# Minibinder variants against the UPF0102 protein DMG07_05070

Target, UPF0102 protein DMG07_05070 from an Acidobacteriota bacterium: MVASRNIRGVAAGHLVVGRRGERLACRFLLARGFDVVARRFRGRSGEIDLVGFDGETLVFVEIKTRASRDFGHPWEFVDWEKQRRLVATAQEFIARYDLGQYGYRFDIVSVVAPGTAEEEIVLYRNAF

Starting binder, 64 residues: RELIRRLLAASPDEAREMLAEYDADDESEGDDEDLEAVYLYVYEMRVHGRASEPAARAVERLLA

Backbone model:
């Protein structure tokens, strides 16, 4: 029997990378004193990877996971269309739970090469 | 439902730790509105000693 060729790498690893990245980002934020209140919040305008509190600031987090380092991609920030959807979705969350009393911000957590010796996690506060 | 009752019986700090362990389990689907309400309730009780009306109402509903 001729087995399917791995063209460029392990396909199963690619399917799991995003979830592992999300778990690592969540643990990273908890270790820094965040309180997580939602994961994968879906609104009508889009989805937010993680919602939490840093002290009394409501933080909406976009998690960017990459299987390998690629010169620290200069576009690790979310493009303007994604930003608009994230803002609208964040406002849906705020309205659902009447959280207008809190200040809020958007952060990005970059996770590179999760589960390897080259694993790197970086928090970009106030990314937009 | 049993997890929610345990969380509410525990101190706010203990409940935060219990939720952190639950969040680490990647087998759950996430985006559970009931859990969102509980997470928020636990946070507000820990930080403010009281919960917002939406969170408190949602938790009260879950326990009914």
């Amino acid at each position: 029997m001729v087995a399917s060729r791995n063209i460029r790498g392990v396909a199963a690893g690619h399917l799991v990378v995003g979830r592992r990245g999300e778990r690592l980002a969540c643990r990273f934020l908890l270790a820094r004193g965040f309180d997580v209140v939602a994961r994968r919040f879906r609104g009508r305008s889009g989805e937010i990877d993680l919602v939490g509190f840093d002290g009394e600031t409501l933080v909406f987090v976009e998690i960017k996971t990459r299987a390998s380092r690629d010169f620290g991609h200069p576009w690790e920030f979310v493009d303007w269309e994604k930003q608009r959807r994230l803002v609208a979705t964040a406002q849906e969350f705020i309205a659902r739970y009447d959280l207008g009393q809190y200040g809020y911000r958007f952060d990005i957590v970059s996770v590179v090469a999760p589960g390897t010796a080259e694993e790197e996690i970086v928090l970009y506060r106030n990314a937009f | 439902r049993e997890l929610i009752r345990r969380l509410l019986a525990a101190s706010p700090d203990e409940a935060r730790e219990m939720l952190a362990e639950y969040d680490a389990d990647d087998e759950s689907e996430g985006d559970d509105e009931d859990l969102e309400a509980v997470y928020l309730y636990v946070y507000e009780m820990r930080v403010h000693g009281r919960a917002s009306e939406p969170a408190a109402r949602a938790v009260e509903r879950l326990l009914a």

The site on the target combines exposed strands (D35 to R42, and F53) with flanking helices and loops. Target V37, F53, F93, Y97 and L99 offer a largely nonpolar surface, while D35 and several arginines supply charge. The binder meets it with helices 2, 3 and 4 and their connecting loops. All structures and binding effects here are computed, not measured.

Each candidate is made from the template, the best design so far, and compared with it.

## 1. Y43H

One would expect the Y43H variant to bind more weakly than the template. Binder Y43, in helix 3, rests against target D35, F53 and Y102 and hydrogen-bonds to the G55 backbone. With histidine, the binder cannot be placed reliably. The smaller, more polar ring may fill this space poorly, and Y43 stays.

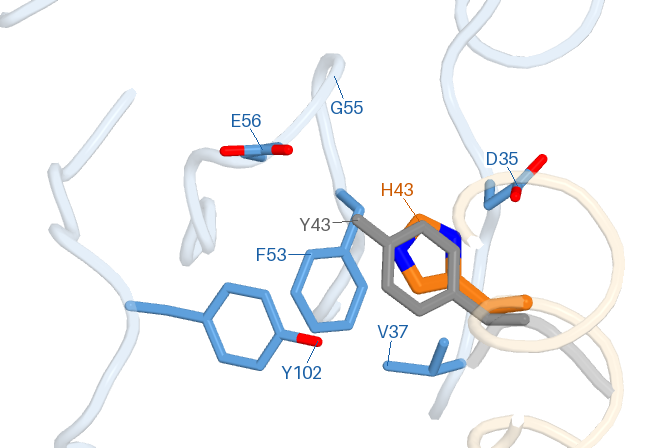
Y43H, with the old side chain gray, the new one orange, and target residues including D35, F53 and Y102 blue. These views use one predicted model apiece and draw its polar contacts as dashes; the text follows the consensus of the predictions, so the two can differ.

## 2. A20R and S52T

Carrying A20R and S52T, the binder is predicted to bind far better than the template. In helix 2, A20 only grazes target L30, whereas arginine lies along it and hydrogen-bonds to the backbones of target L30 and F34. In the loop before helix 4, threonine turns a marginal contact with target Y97 into a hydrogen bond to its backbone, and also meets target D98.

Both mutations plausibly help, but their shares cannot be separated. Both enter the template.

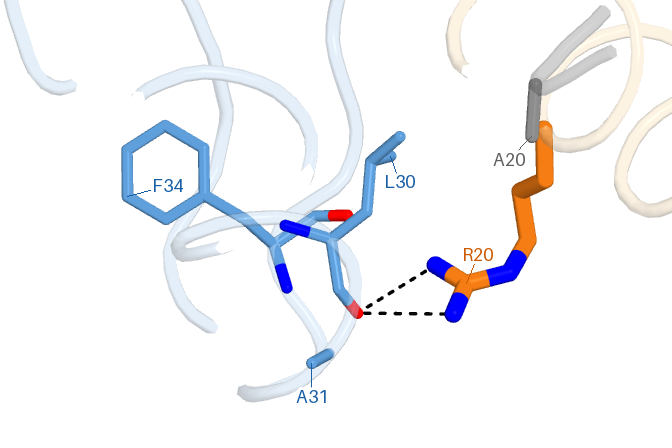
A20R beside target L30, A31 and F34.

## 3. R20E

R20E makes predicted binding weaker. Glutamate still touches target L30 but cannot donate arginine's hydrogen bonds to the target backbone. It also brings a negative charge close to target D35, which probably adds repulsion. The template keeps R20.

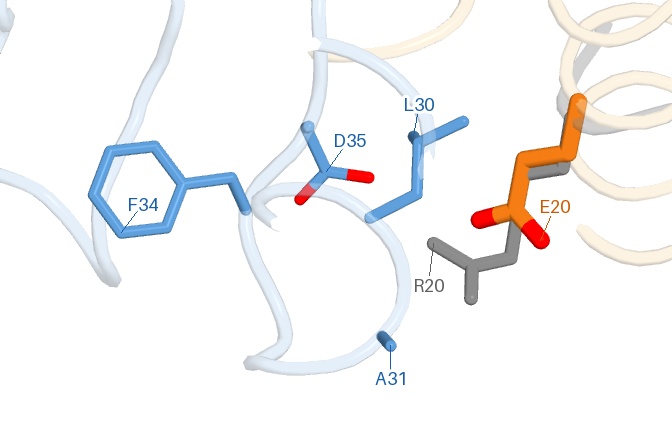
R20E with target L30, F34 and D35.

## 4. D26E

The predicted effect of D26E is that binding stays about the same. Binder loop residue D26 contacts target R23 and forms a salt bridge with target R27, while the longer glutamate only brushes R23. These loop contacts appear dispensable, but the mutation is not adopted.

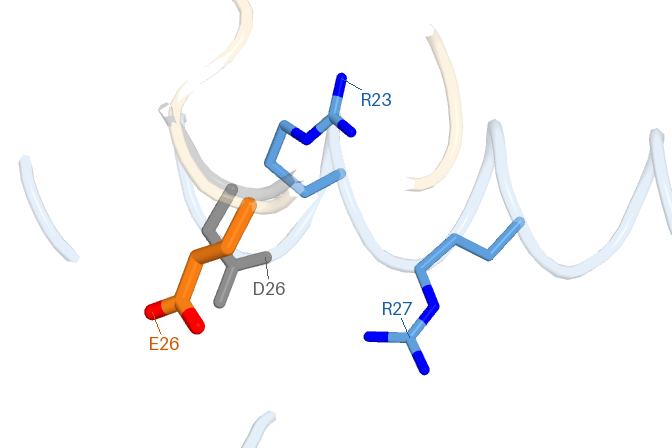
D26E near target R23 and R27.

## 5. A55V

A55V against the template: the predicted advantage goes to the variant. Alanine in helix 4 has no consistent target contact, but valine reaches target Y97, and the added nonpolar packing may explain the gain. Meanwhile, binder L40 shifts from target F53 to V37, and binder E36 loses its salt bridge with target R96. V55 is carried forward.

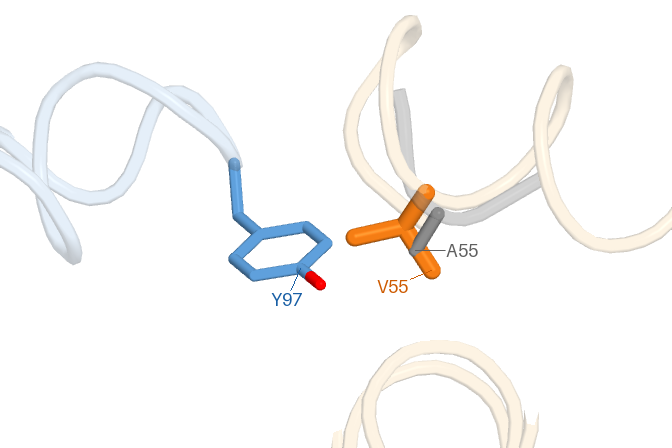
A55V beside target Y97.

## 6. E44W

One would expect the E44W variant to bind far more weakly than the template. Tryptophan keeps this helix 3 position's hydrogen bond to target Y102 and adds packing there. However, binder L40, Y43 and V47 lose contact with target L99, Y102 and E56, respectively. The bulky ring may displace its neighbors, outweighing new contacts at binder E36. E44 stays.

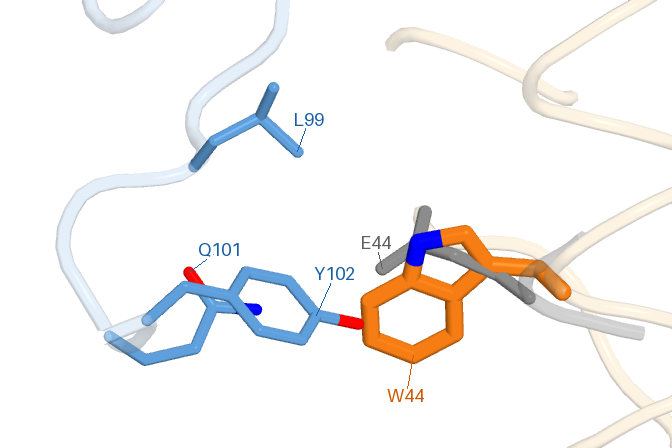
E44W with target L99, Q101 and Y102.

## 7. R46P

With R46P, the binder is predicted to bind far worse than the template. Binder R46 forms a salt bridge with target D35, and the variant has no dependable bound arrangement. Proline removes the charge and probably distorts helix 3, since it lacks a backbone NH. R46 is retained.

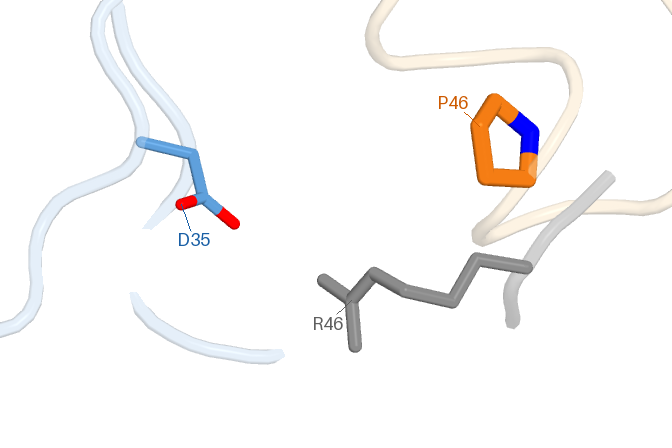
R46P near target D35.

## 8. Y43F

Y43F makes little difference to predicted binding. Phenylalanine preserves the packing against target D35, F53 and Y102 but loses the hydrogen bond to target G55. Together with Y43H, this suggests that the six-membered ring matters more than the hydroxyl. The template keeps tyrosine.

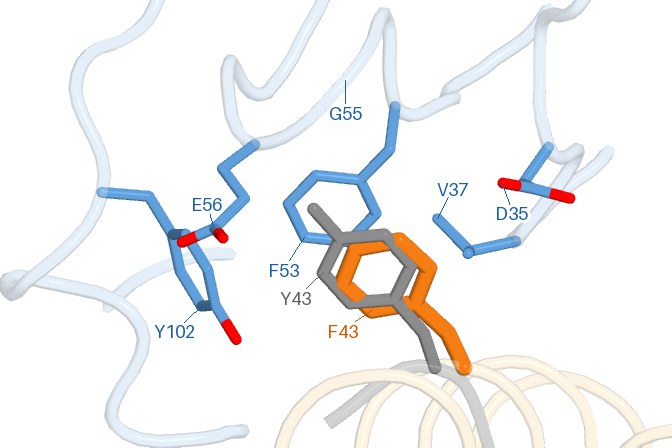
Y43F among target D35, F53, G55 and Y102.

## 9. E36F and H48K

The expected effect of E36F with H48K is that binding gets neither stronger nor weaker. Both lie in helix 3. Phenylalanine stays against target A38 and F41, trading a hydrogen bond to target Y97 for contact with R39. Lysine replaces histidine's hydrogen bond to target Y102 with packing. The mutations may each be neutral or may cancel, and neither is kept.

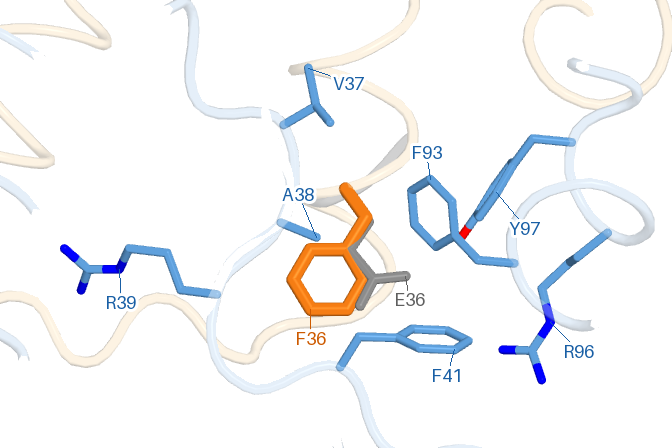
E36F with target A38, R39, F41 and Y97.

## 10. D23V and R46H

D23V and R46H against the template: predicted binding favors the template. In helix 2, valine touches target L30, V36 and R39 but gives up aspartate's salt bridge to R39. Histidine at binder position 46 loses the bridge to target D35 and finds no lasting partner. New salt bridges elsewhere apparently do not compensate, though neither mutation can be blamed alone. Both are dropped.

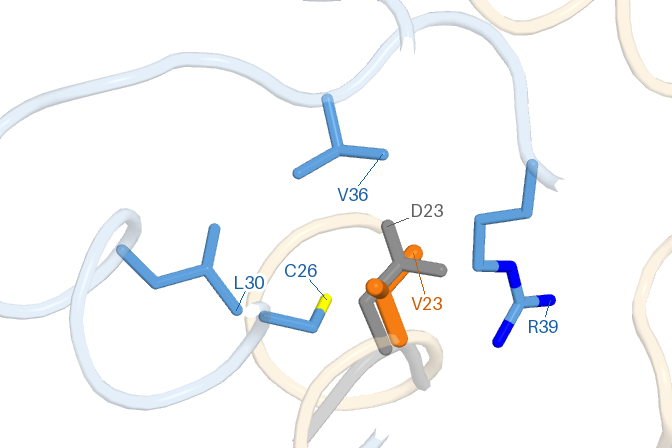
D23V near target L30, V36 and R39.

## 11. T52K

One would expect T52K to leave the binder holding the target less tightly. Lysine gains a salt bridge with target D98 and a hydrogen bond to target Q101, but loses threonine's bond to the target Y97 backbone. A short side chain anchored to backbone may be worth more than a flexible charged one. T52 stays.

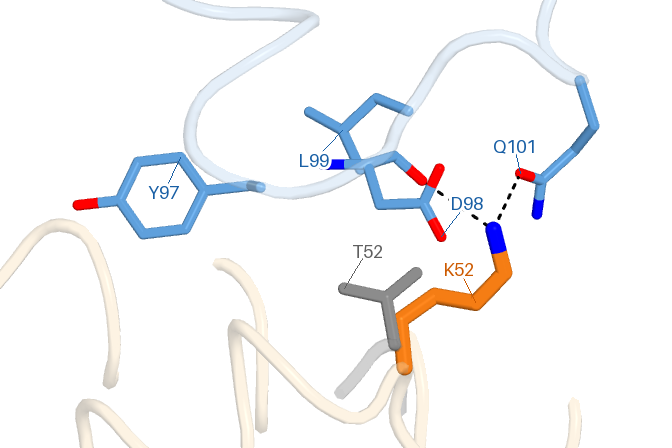
T52K beside target Y97, D98 and Q101.

## 12. L40A and V55N

Carrying L40A and V55N, the binder is expected to bind far worse than the template. Binder L40, in helix 3, sits among target V37, F93, Y97 and L99, and binder V55 also leans on that tyrosine. The variant's placement is uncertain. Shortening one side chain and making the other polar probably undermines this hydrophobic cluster, so the template keeps L40 and V55.

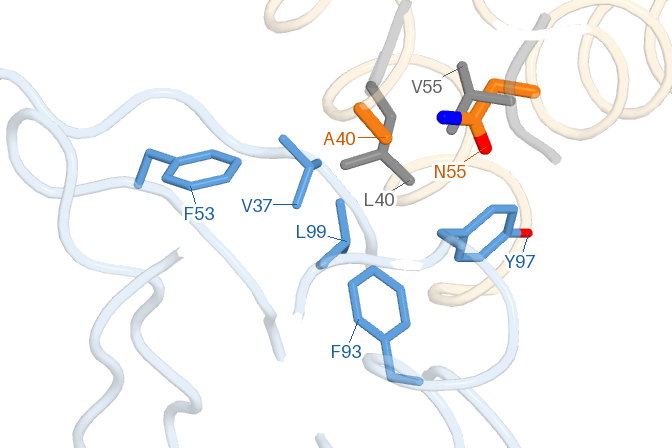
L40A and V55N laid onto the template's pose, with target V37, F93, Y97 and L99.

## 13. G30Q

G30Q weakens modelled binding. Glycine hardly reaches target R39, whereas glutamine packs against it, so the contacts do not explain the result. The binder loop may need glycine's backbone freedom. G30 remains.

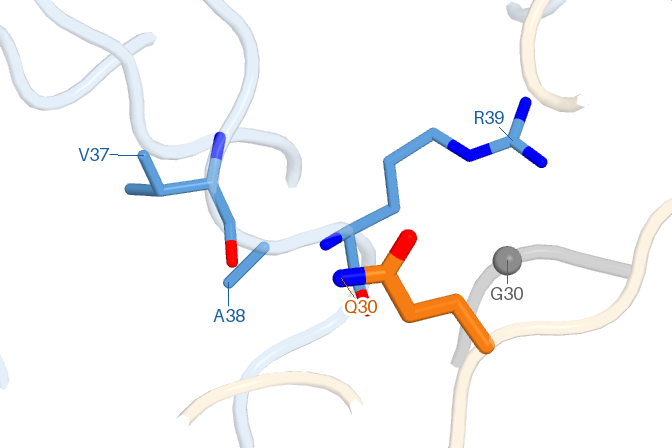
G30Q near target V37, A38 and R39.

## 14. Y43L and E44Q

The predicted effect of Y43L with E44Q is that binding gets much weaker. Of tyrosine's target partners, leucine retains only F53, and glutamine loses the hydrogen bond to target Y102. Helix 3 seems to lose much of its contact around that residue, although the two effects cannot be separated. Neither mutation is adopted.

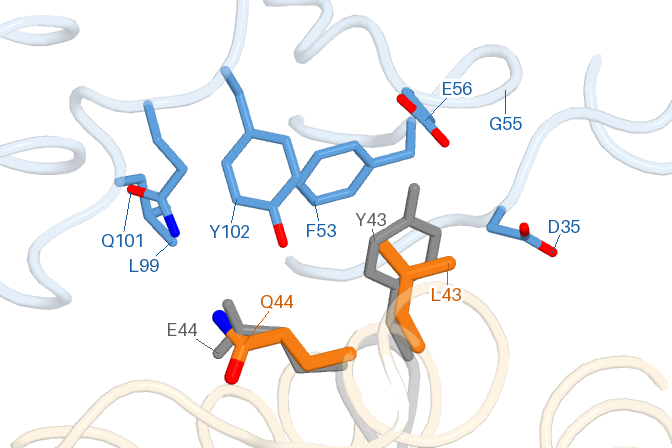
Y43L and E44Q with target D35, F53, L99 and Y102.

## 15. R20L

R20L against the template: a large predicted advantage to the template. Leucine contacts target C26, R27 and L30 but cannot hydrogen-bond to the target L30 and F34 backbones. Binder D23, D26 and S28 also lose contacts, while others gain packing. As with R20E, packing seems a poor substitute for arginine's hydrogen bonds. R20 stays.

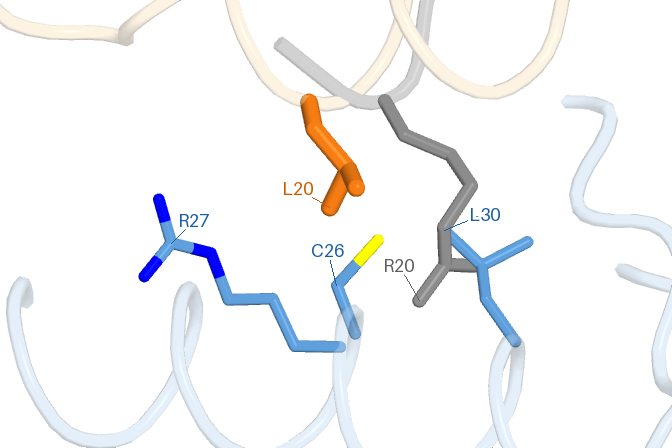
R20L, with the old binder laid onto the new pose, beside target C26, R27 and L30.

## 16. Y39K

One would expect the Y39K variant to bind far more tightly than the template. In helix 3, tyrosine touches target V36 and V37, and lysine keeps only V37, so the local contacts do not explain the gain.

Rearranged salt bridges may contribute. Binder D25 now pairs with target R27, and binder D26 moves from there to target R39, which loses its bonds to binder D23 and S28. K39 joins the template.

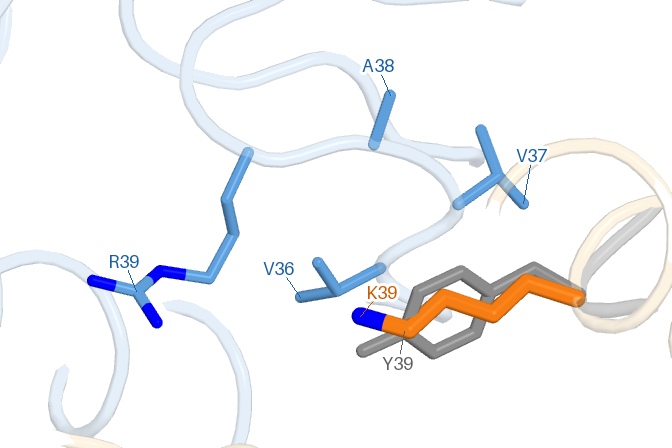
Y39K beside target V36, V37, A38 and R39.

## The resulting design

The best design carries A20R, Y39K, S52T and A55V, and is predicted to bind far better than the start, with a confidently modelled interface.

Final sequence: RELIRRLLAASPDEAREMLREYDADDESEGDDEDLEAVKLYVYEMRVHGRATEPVARAVERLLA

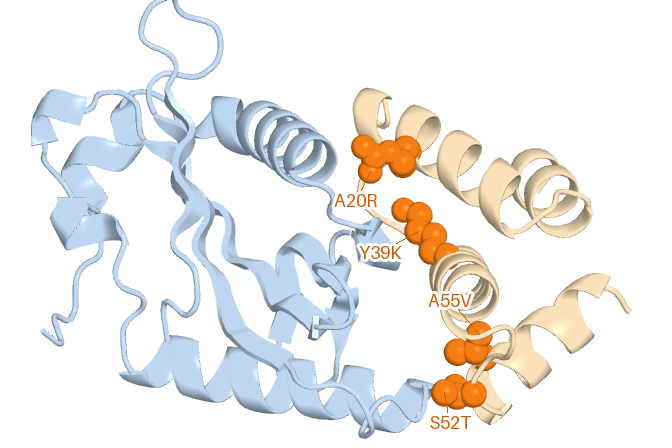
The final complex, with the target pale blue, the binder pale orange, and side chains that differ from the start as orange spheres.

## What this target wants from a binder

The predictions favor a nonpolar center: binder L40 and V55 around target Y97, and tyrosine or phenylalanine at binder position 43 against target F53 and Y102. Around it, they favor specific polar partners. Binder R20 and T52 bond to the target backbone, binder E44 to target Y102, and binder R46 to target D35. Lysine is preferred to tyrosine at binder position 39, and glycine to glutamine at 30, for less clear reasons.

They argue against proline at binder position 46, tryptophan at 44, an acidic or purely nonpolar side chain at 20, lysine at 52, and a smaller, more polar center. Binder position 26 tolerates either acid, and positions 36 and 48 tolerate a joint change to phenylalanine and lysine.